Scientist: A phenylalanine on a target loop meets two helices of our minibinder. The target is a bacterial acyl-CoA thioesterase: MTQGDVALDGPVIRTAHIVLPSHANAMGTVFGGVVMGWMDICAAIAAQRYAGTEAVTASVDDLHFLRPLKVGDTVSLEACVTAVGRTSMEVRVEVNRVPIDRNLPVERTTEAYFTFVAMGPDHRPTKVEPLSRKDKEGATPAEERRARRLERRKKR

The binder starts as: DEEEEYLEMLKIIVASFIDFAKEHGLEVNEDLLKELPEVKNREEAEKFQKDFSAEISRVWREYFKKNR

How do they meet?

Colleague: That phenylalanine is the target's F65, between binder helices 1 and 3. Helix 1 also reaches target F31, while helix 3 runs along the target's T57 to V60 strand and the loop beyond. Every structure and binding effect here is computed, a model's judgment of the interface and not a measurement.

Scientist: Binder M9, in helix 1, lies against target F65, L66, R67 and P68. If the parent sequence, our best so far, acquires M9D, which way would binding move?

Colleague: Probably nowhere, so the parent stays. The pose shifts: D9 forms a salt bridge with R67 and keeps P68, but binder S16 leaves target F31. Gains and losses may cancel.

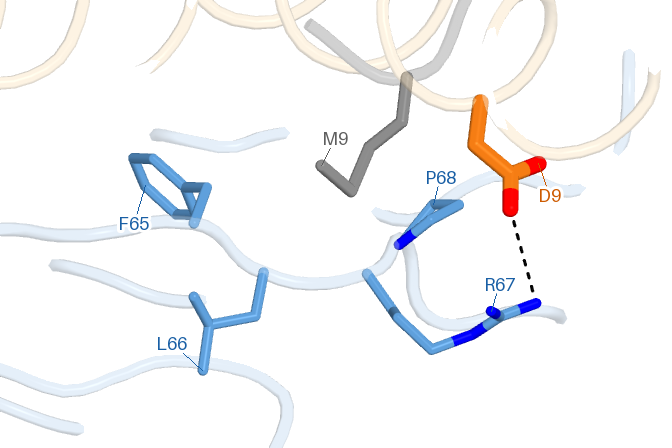
M9D beside target F65, L66, R67 and P68, with the old side chain gray, the new one orange and target residues blue. Here and below, any dashes link polar atoms that lie close in one sampled model; a bond that most other predictions lack is treated as absent in the text.

Scientist: Binder S16, in helix 1, rests against target F31. Is S16T a predicted improvement?

Colleague: No, a regression, with no reliable pose. Threonine's branch may crowd the spot or strain the helix.

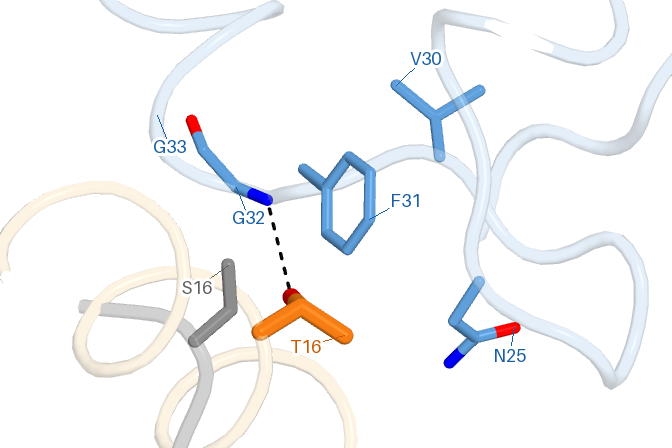
S16T near target F31, G32 and G33.

Scientist: Binder Y6, in helix 1, only grazes target F65 and L66. Is Y6R predicted to bind more strongly?

Colleague: No, more weakly, and its placement is uncertain. Such light contacts hardly explain the loss.

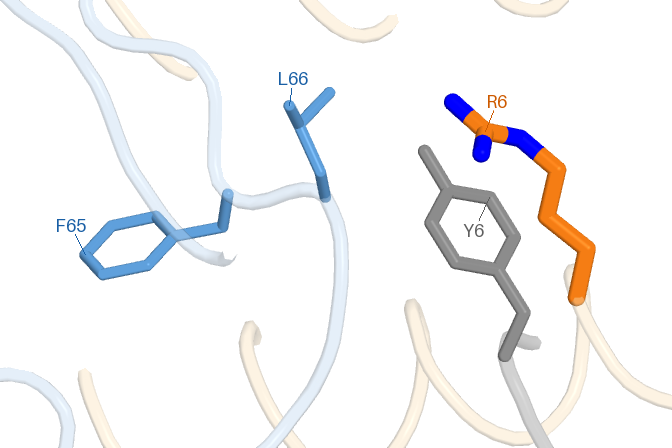
Y6R near target F65 and L66.

Scientist: Suppose binder S16, against target F31, takes the change S16P. Where would binding go?

Colleague: Downward, the model suggests, without settling on a pose. Proline lacks the backbone hydrogen a helix needs, so both replacements may disturb a spot suited to serine.

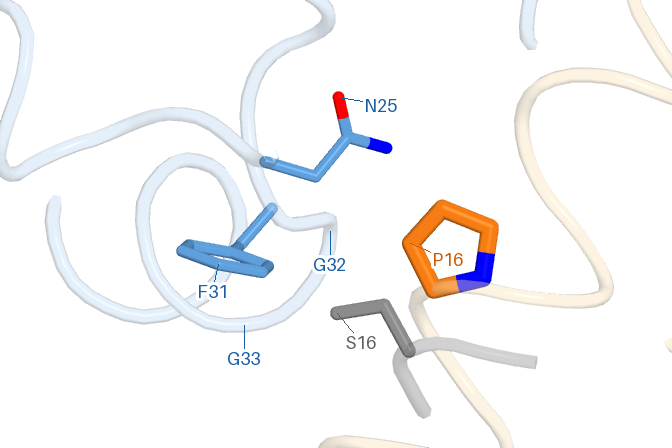
S16P near target N25, F31 and G32.

Scientist: Binder R42, in helix 3, has no steady contact with the target. Does R42V improve predicted binding?

Colleague: It is neither better nor worse. Valine makes no lasting contact either, so the position seems peripheral.

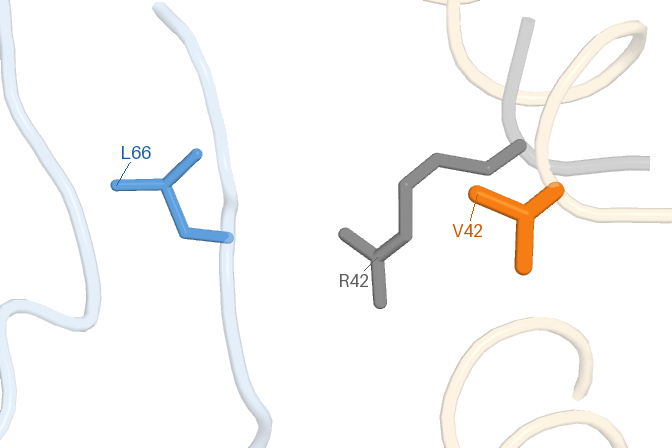
R42V with target L66.

Scientist: Binder R68, at the tail, forms a salt bridge with target D40 and touches V56. Is R68K expected to bind more strongly?

Colleague: It appears comparable. Lysine keeps the charge, but the pose is too uncertain to say whether the bridge survives.

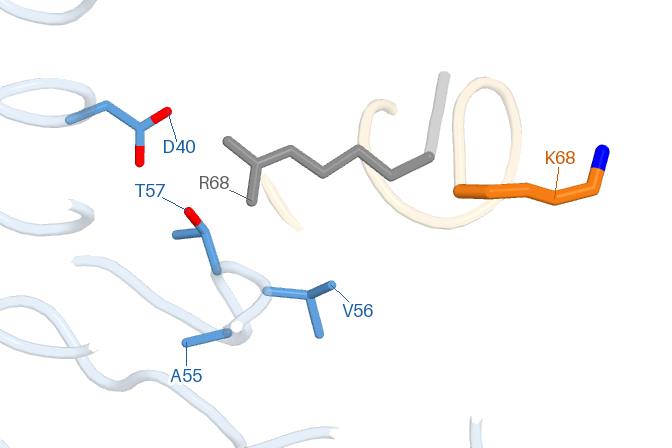
R68K near target D40 and V56.

Scientist: And if that arginine, paired with target D40, undergoes R68L, how would binding move?

Colleague: It most likely stays flat. Leucine keeps V56 and gives up the salt bridge, which suggests the bridge contributes little.

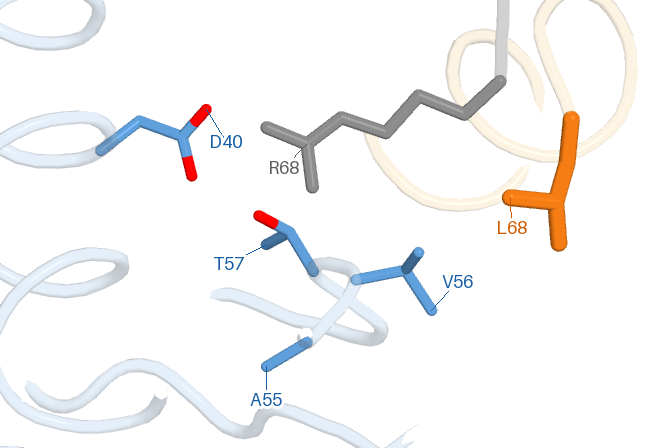
R68L near target D40, V56 and T57.

Scientist: Back to binder M9, along the target's F65 to P68 loop. Is M9F a predicted improvement?

Colleague: No, nor a regression. A ring keeps the position nonpolar, but there is no trustworthy pose to show its fit.

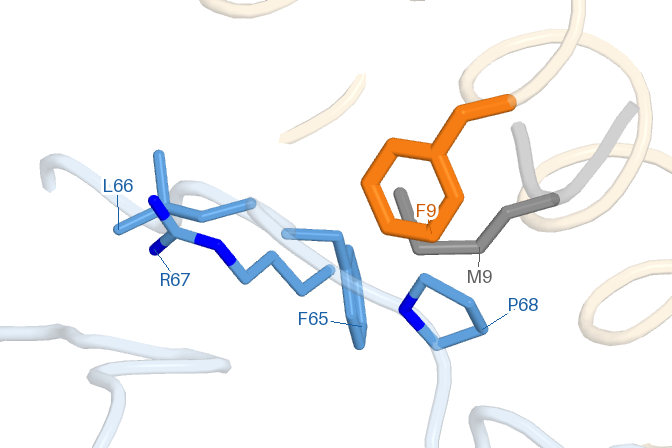
M9F beside target F65, L66, R67 and P68.

Scientist: Binder I12, in helix 1, touches target T29. Is I12M predicted to bind more strongly?

Colleague: It looks comparable, though the pose is unresolved. One nonpolar side chain may simply stand in for another.

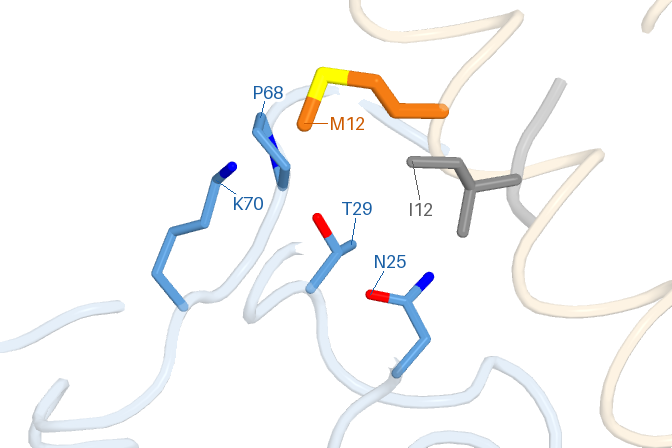
I12M near target T29 and P68.

Scientist: Binder E5, early in helix 1, makes no consistent target contact. Which way would E5I move binding?

Colleague: Downward, most likely, with no dependable pose. The contacts offer no explanation.

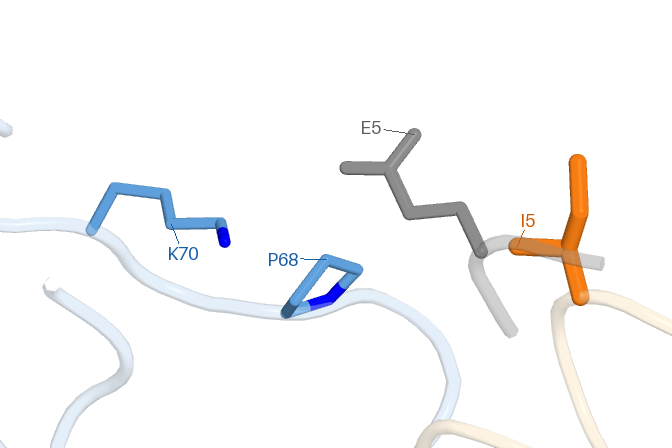
E5I near target P68 and K70.

Scientist: Binder S57, in helix 3, sits against target V60 and hydrogen-bonds to its backbone. Does S57Q improve predicted binding?

Colleague: No, it is a setback, and the model cannot place it firmly. Glutamine may be too long for so close an approach.

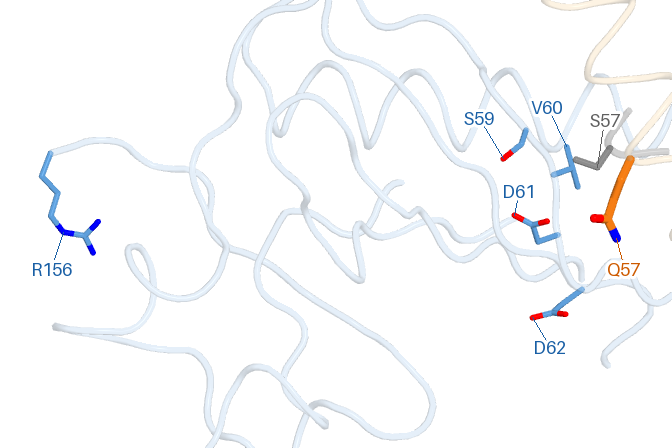
S57Q near target S59, V60 and D61.

Scientist: Is S57N, at that same bond to target V60, expected to bind more strongly?

Colleague: No, it appears weaker, again without a clear pose. Even the shorter amide may fail to reproduce serine's geometry.

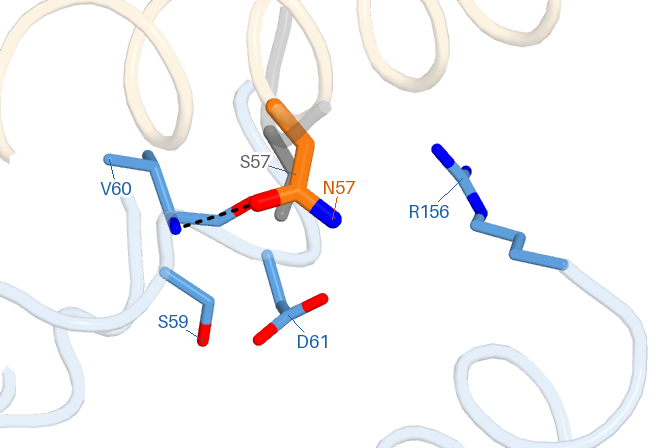
S57N near target S59, V60 and D61.

Scientist: If the serine facing target V60 takes S57R instead, where would binding go?

Colleague: Probably down, with the pose in doubt. All three replacements are larger than serine, so limited room is the likely common cause.

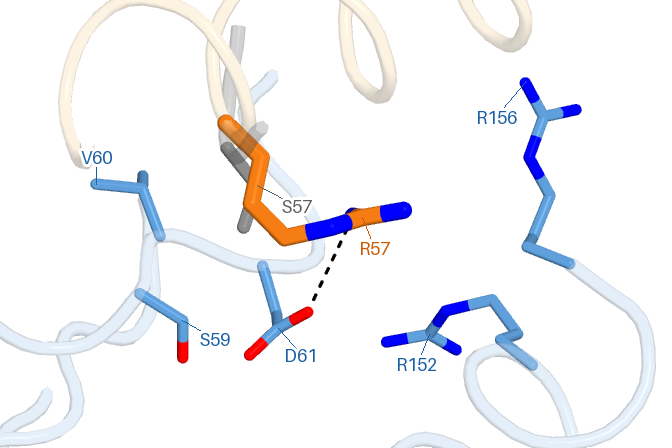
S57R near target V60, R152 and R156.

Scientist: Binder F64, late in helix 3, contacts target D40 and T57. Is F64W a predicted improvement?

Colleague: Neither better nor worse. Tryptophan hydrogen-bonds to D40 but leaves T57, and binder S53 loses its bond to the target's D62 backbone, perhaps an even trade.

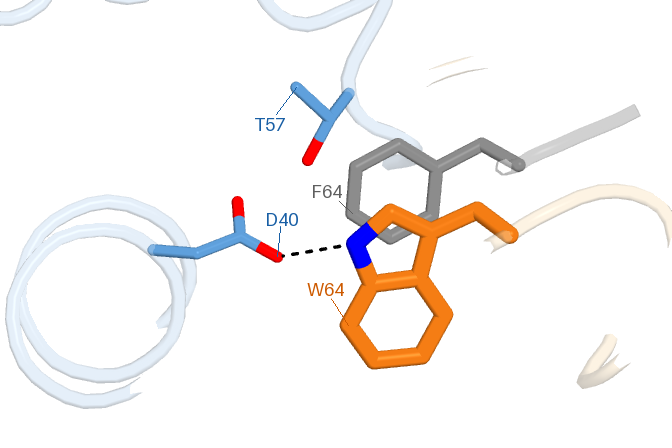
F64W beside target D40 and T57.

Scientist: Binder R61, in helix 3, touches target A58 and R153, whose positive charge lies close to its own. Is R61I predicted to bind more strongly?

Colleague: Yes, it appears to, and this step gives us a new parent sequence. Isoleucine settles against target T57, A58 and S59. It probably relieves the repulsion while laying a compact nonpolar group on the strand, though the two effects can't be separated.

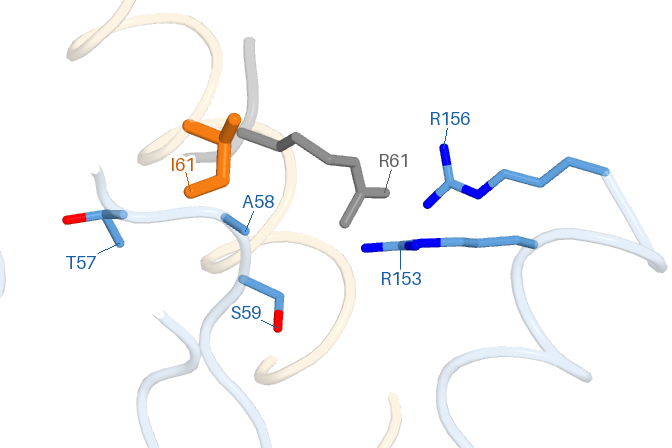
R61I near target T57, A58, S59 and R153.

Scientist: Binder Y6 brushes target F65 and L66. If the parent, now carrying I61, acquires Y6L, which way would binding move?

Colleague: Downward, most likely. Leucine just skims F65. With both a charged and a nonpolar replacement faring worse, tyrosine's ring may help support the binder's own shape, though the target contacts can't establish that.

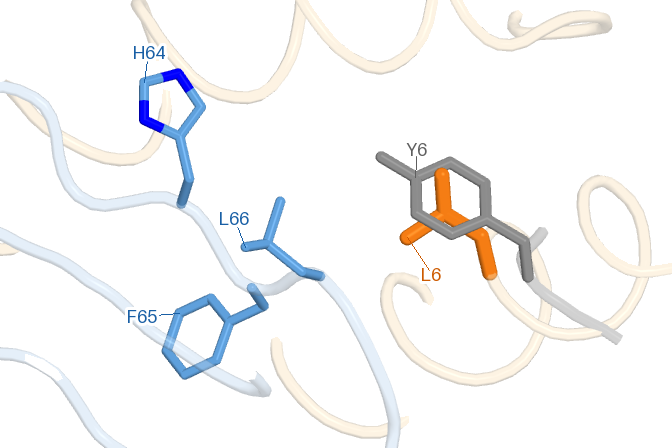
Y6L near target H64, F65 and L66.

Scientist: Binder M9 still lines the target's F65 to P68 loop. Is M9F a predicted improvement on this parent?

Colleague: No, it comes out level. This time the pose shows phenylalanine touching the same residues as methionine, so the extra bulk seems to add nothing.

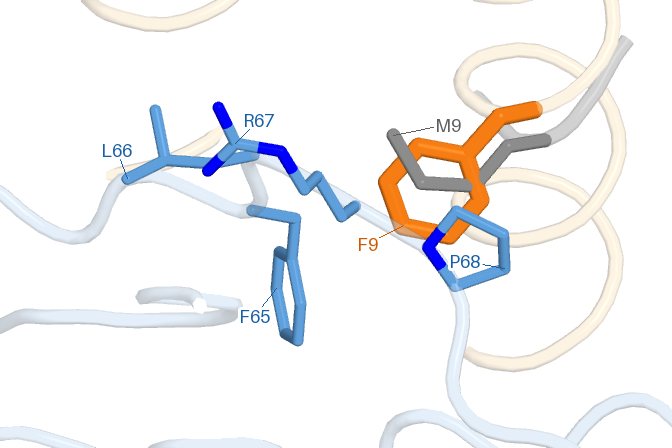
M9F against target F65, L66, R67 and P68.

Scientist: Binder F20, in helix 1, has no stable contact with the target. Is F20W predicted to bind more strongly?

Colleague: Yes, much more strongly, and it joins I61 in the parent sequence. Tryptophan reaches target F31 and G33. Binder S16 gains a backbone-to-backbone hydrogen bond with target G32, and binder I12 and I13 reach target P68, although M9 leaves target F65 and I56 leaves target M36. The larger ring probably spans a gap, where glycine leaves room beside F31, and helps seat the whole helix.

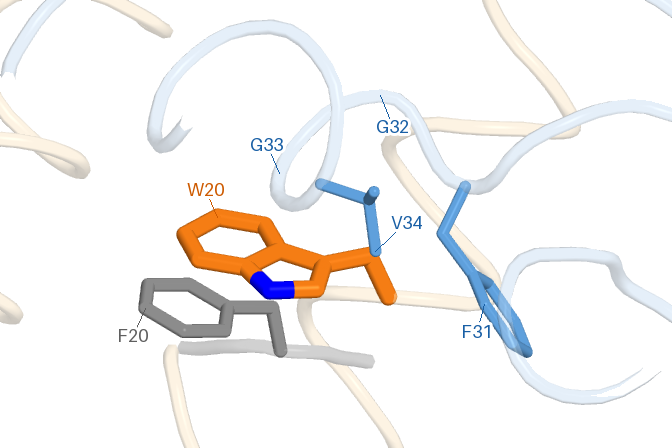
F20W near target F31, G32 and G33.

Scientist: In this parent, binder D19 of helix 1 hydrogen-bonds to target N25 and touches F31. Where would D19N send binding?

Colleague: Sharply downward, by the prediction, so the parent stays. Asparagine holds no steady target contact. Binder S16 loses F31, and I12 and I13 lose P68. New hydrogen bonds, from binder S16 to target V30's backbone and binder E46 to target H64, evidently don't compensate. The two side chains are similar in size, so aspartate's charge or its ability to accept hydrogen bonds probably matters.

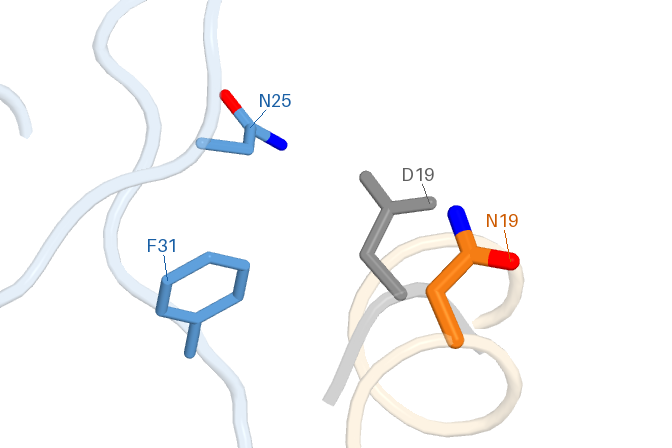
D19N beside target N25 and F31.

Scientist: Which design comes out best overall?

Colleague: The one carrying F20W/R61I, predicted to bind far better than the start, with a confidently modelled interface: DEEEEYLEMLKIIVASFIDWAKEHGLEVNEDLLKELPEVKNREEAEKFQKDFSAEISRVWIEYFKKNR

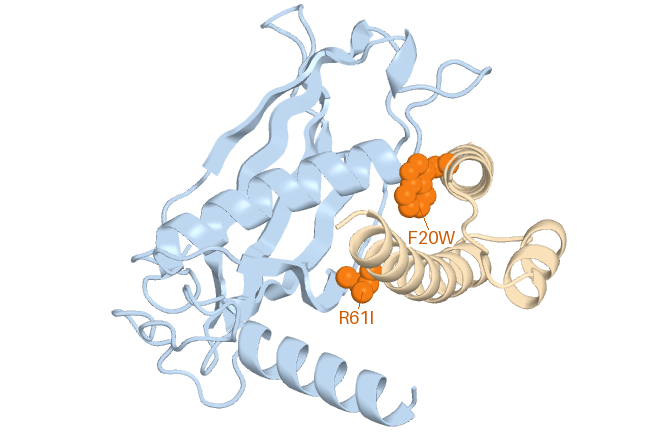
The final complex, with the target pale blue, the binder pale orange and the side chains that differ from the start as orange spheres.

Scientist: So what does this target want from a binder?

Colleague: On helix 1, the predictions favor a large aromatic, tryptophan, at binder position 20 against target F31 and G33, aspartate at 19 for target N25, and serine at 16, close to F31 and G32. Nonpolar binder I12, I13 and F17 cover target T29, P68, F65 and M36 between them.

On helix 3, they favor a small serine at 57, bonding to the target's V60 backbone, and an uncharged isoleucine at 61 on the strand. Binder Q49 and S53 also bond to target backbone, at F65 and L63, and binder W60 lies over target G33, M36 and G37 and hydrogen-bonds to D40, though none of those three positions is varied here.

Binder positions 9, 12, 42, 64 and 68 tolerate the changes tried, without predicted gain. The predictions argue against enlarging S57, putting threonine or proline at 16, swapping D19 for its amide, or keeping a positive charge at 61 near target R153. They also favor retaining binder E5 and Y6, even though those residues make little or no contact with the target.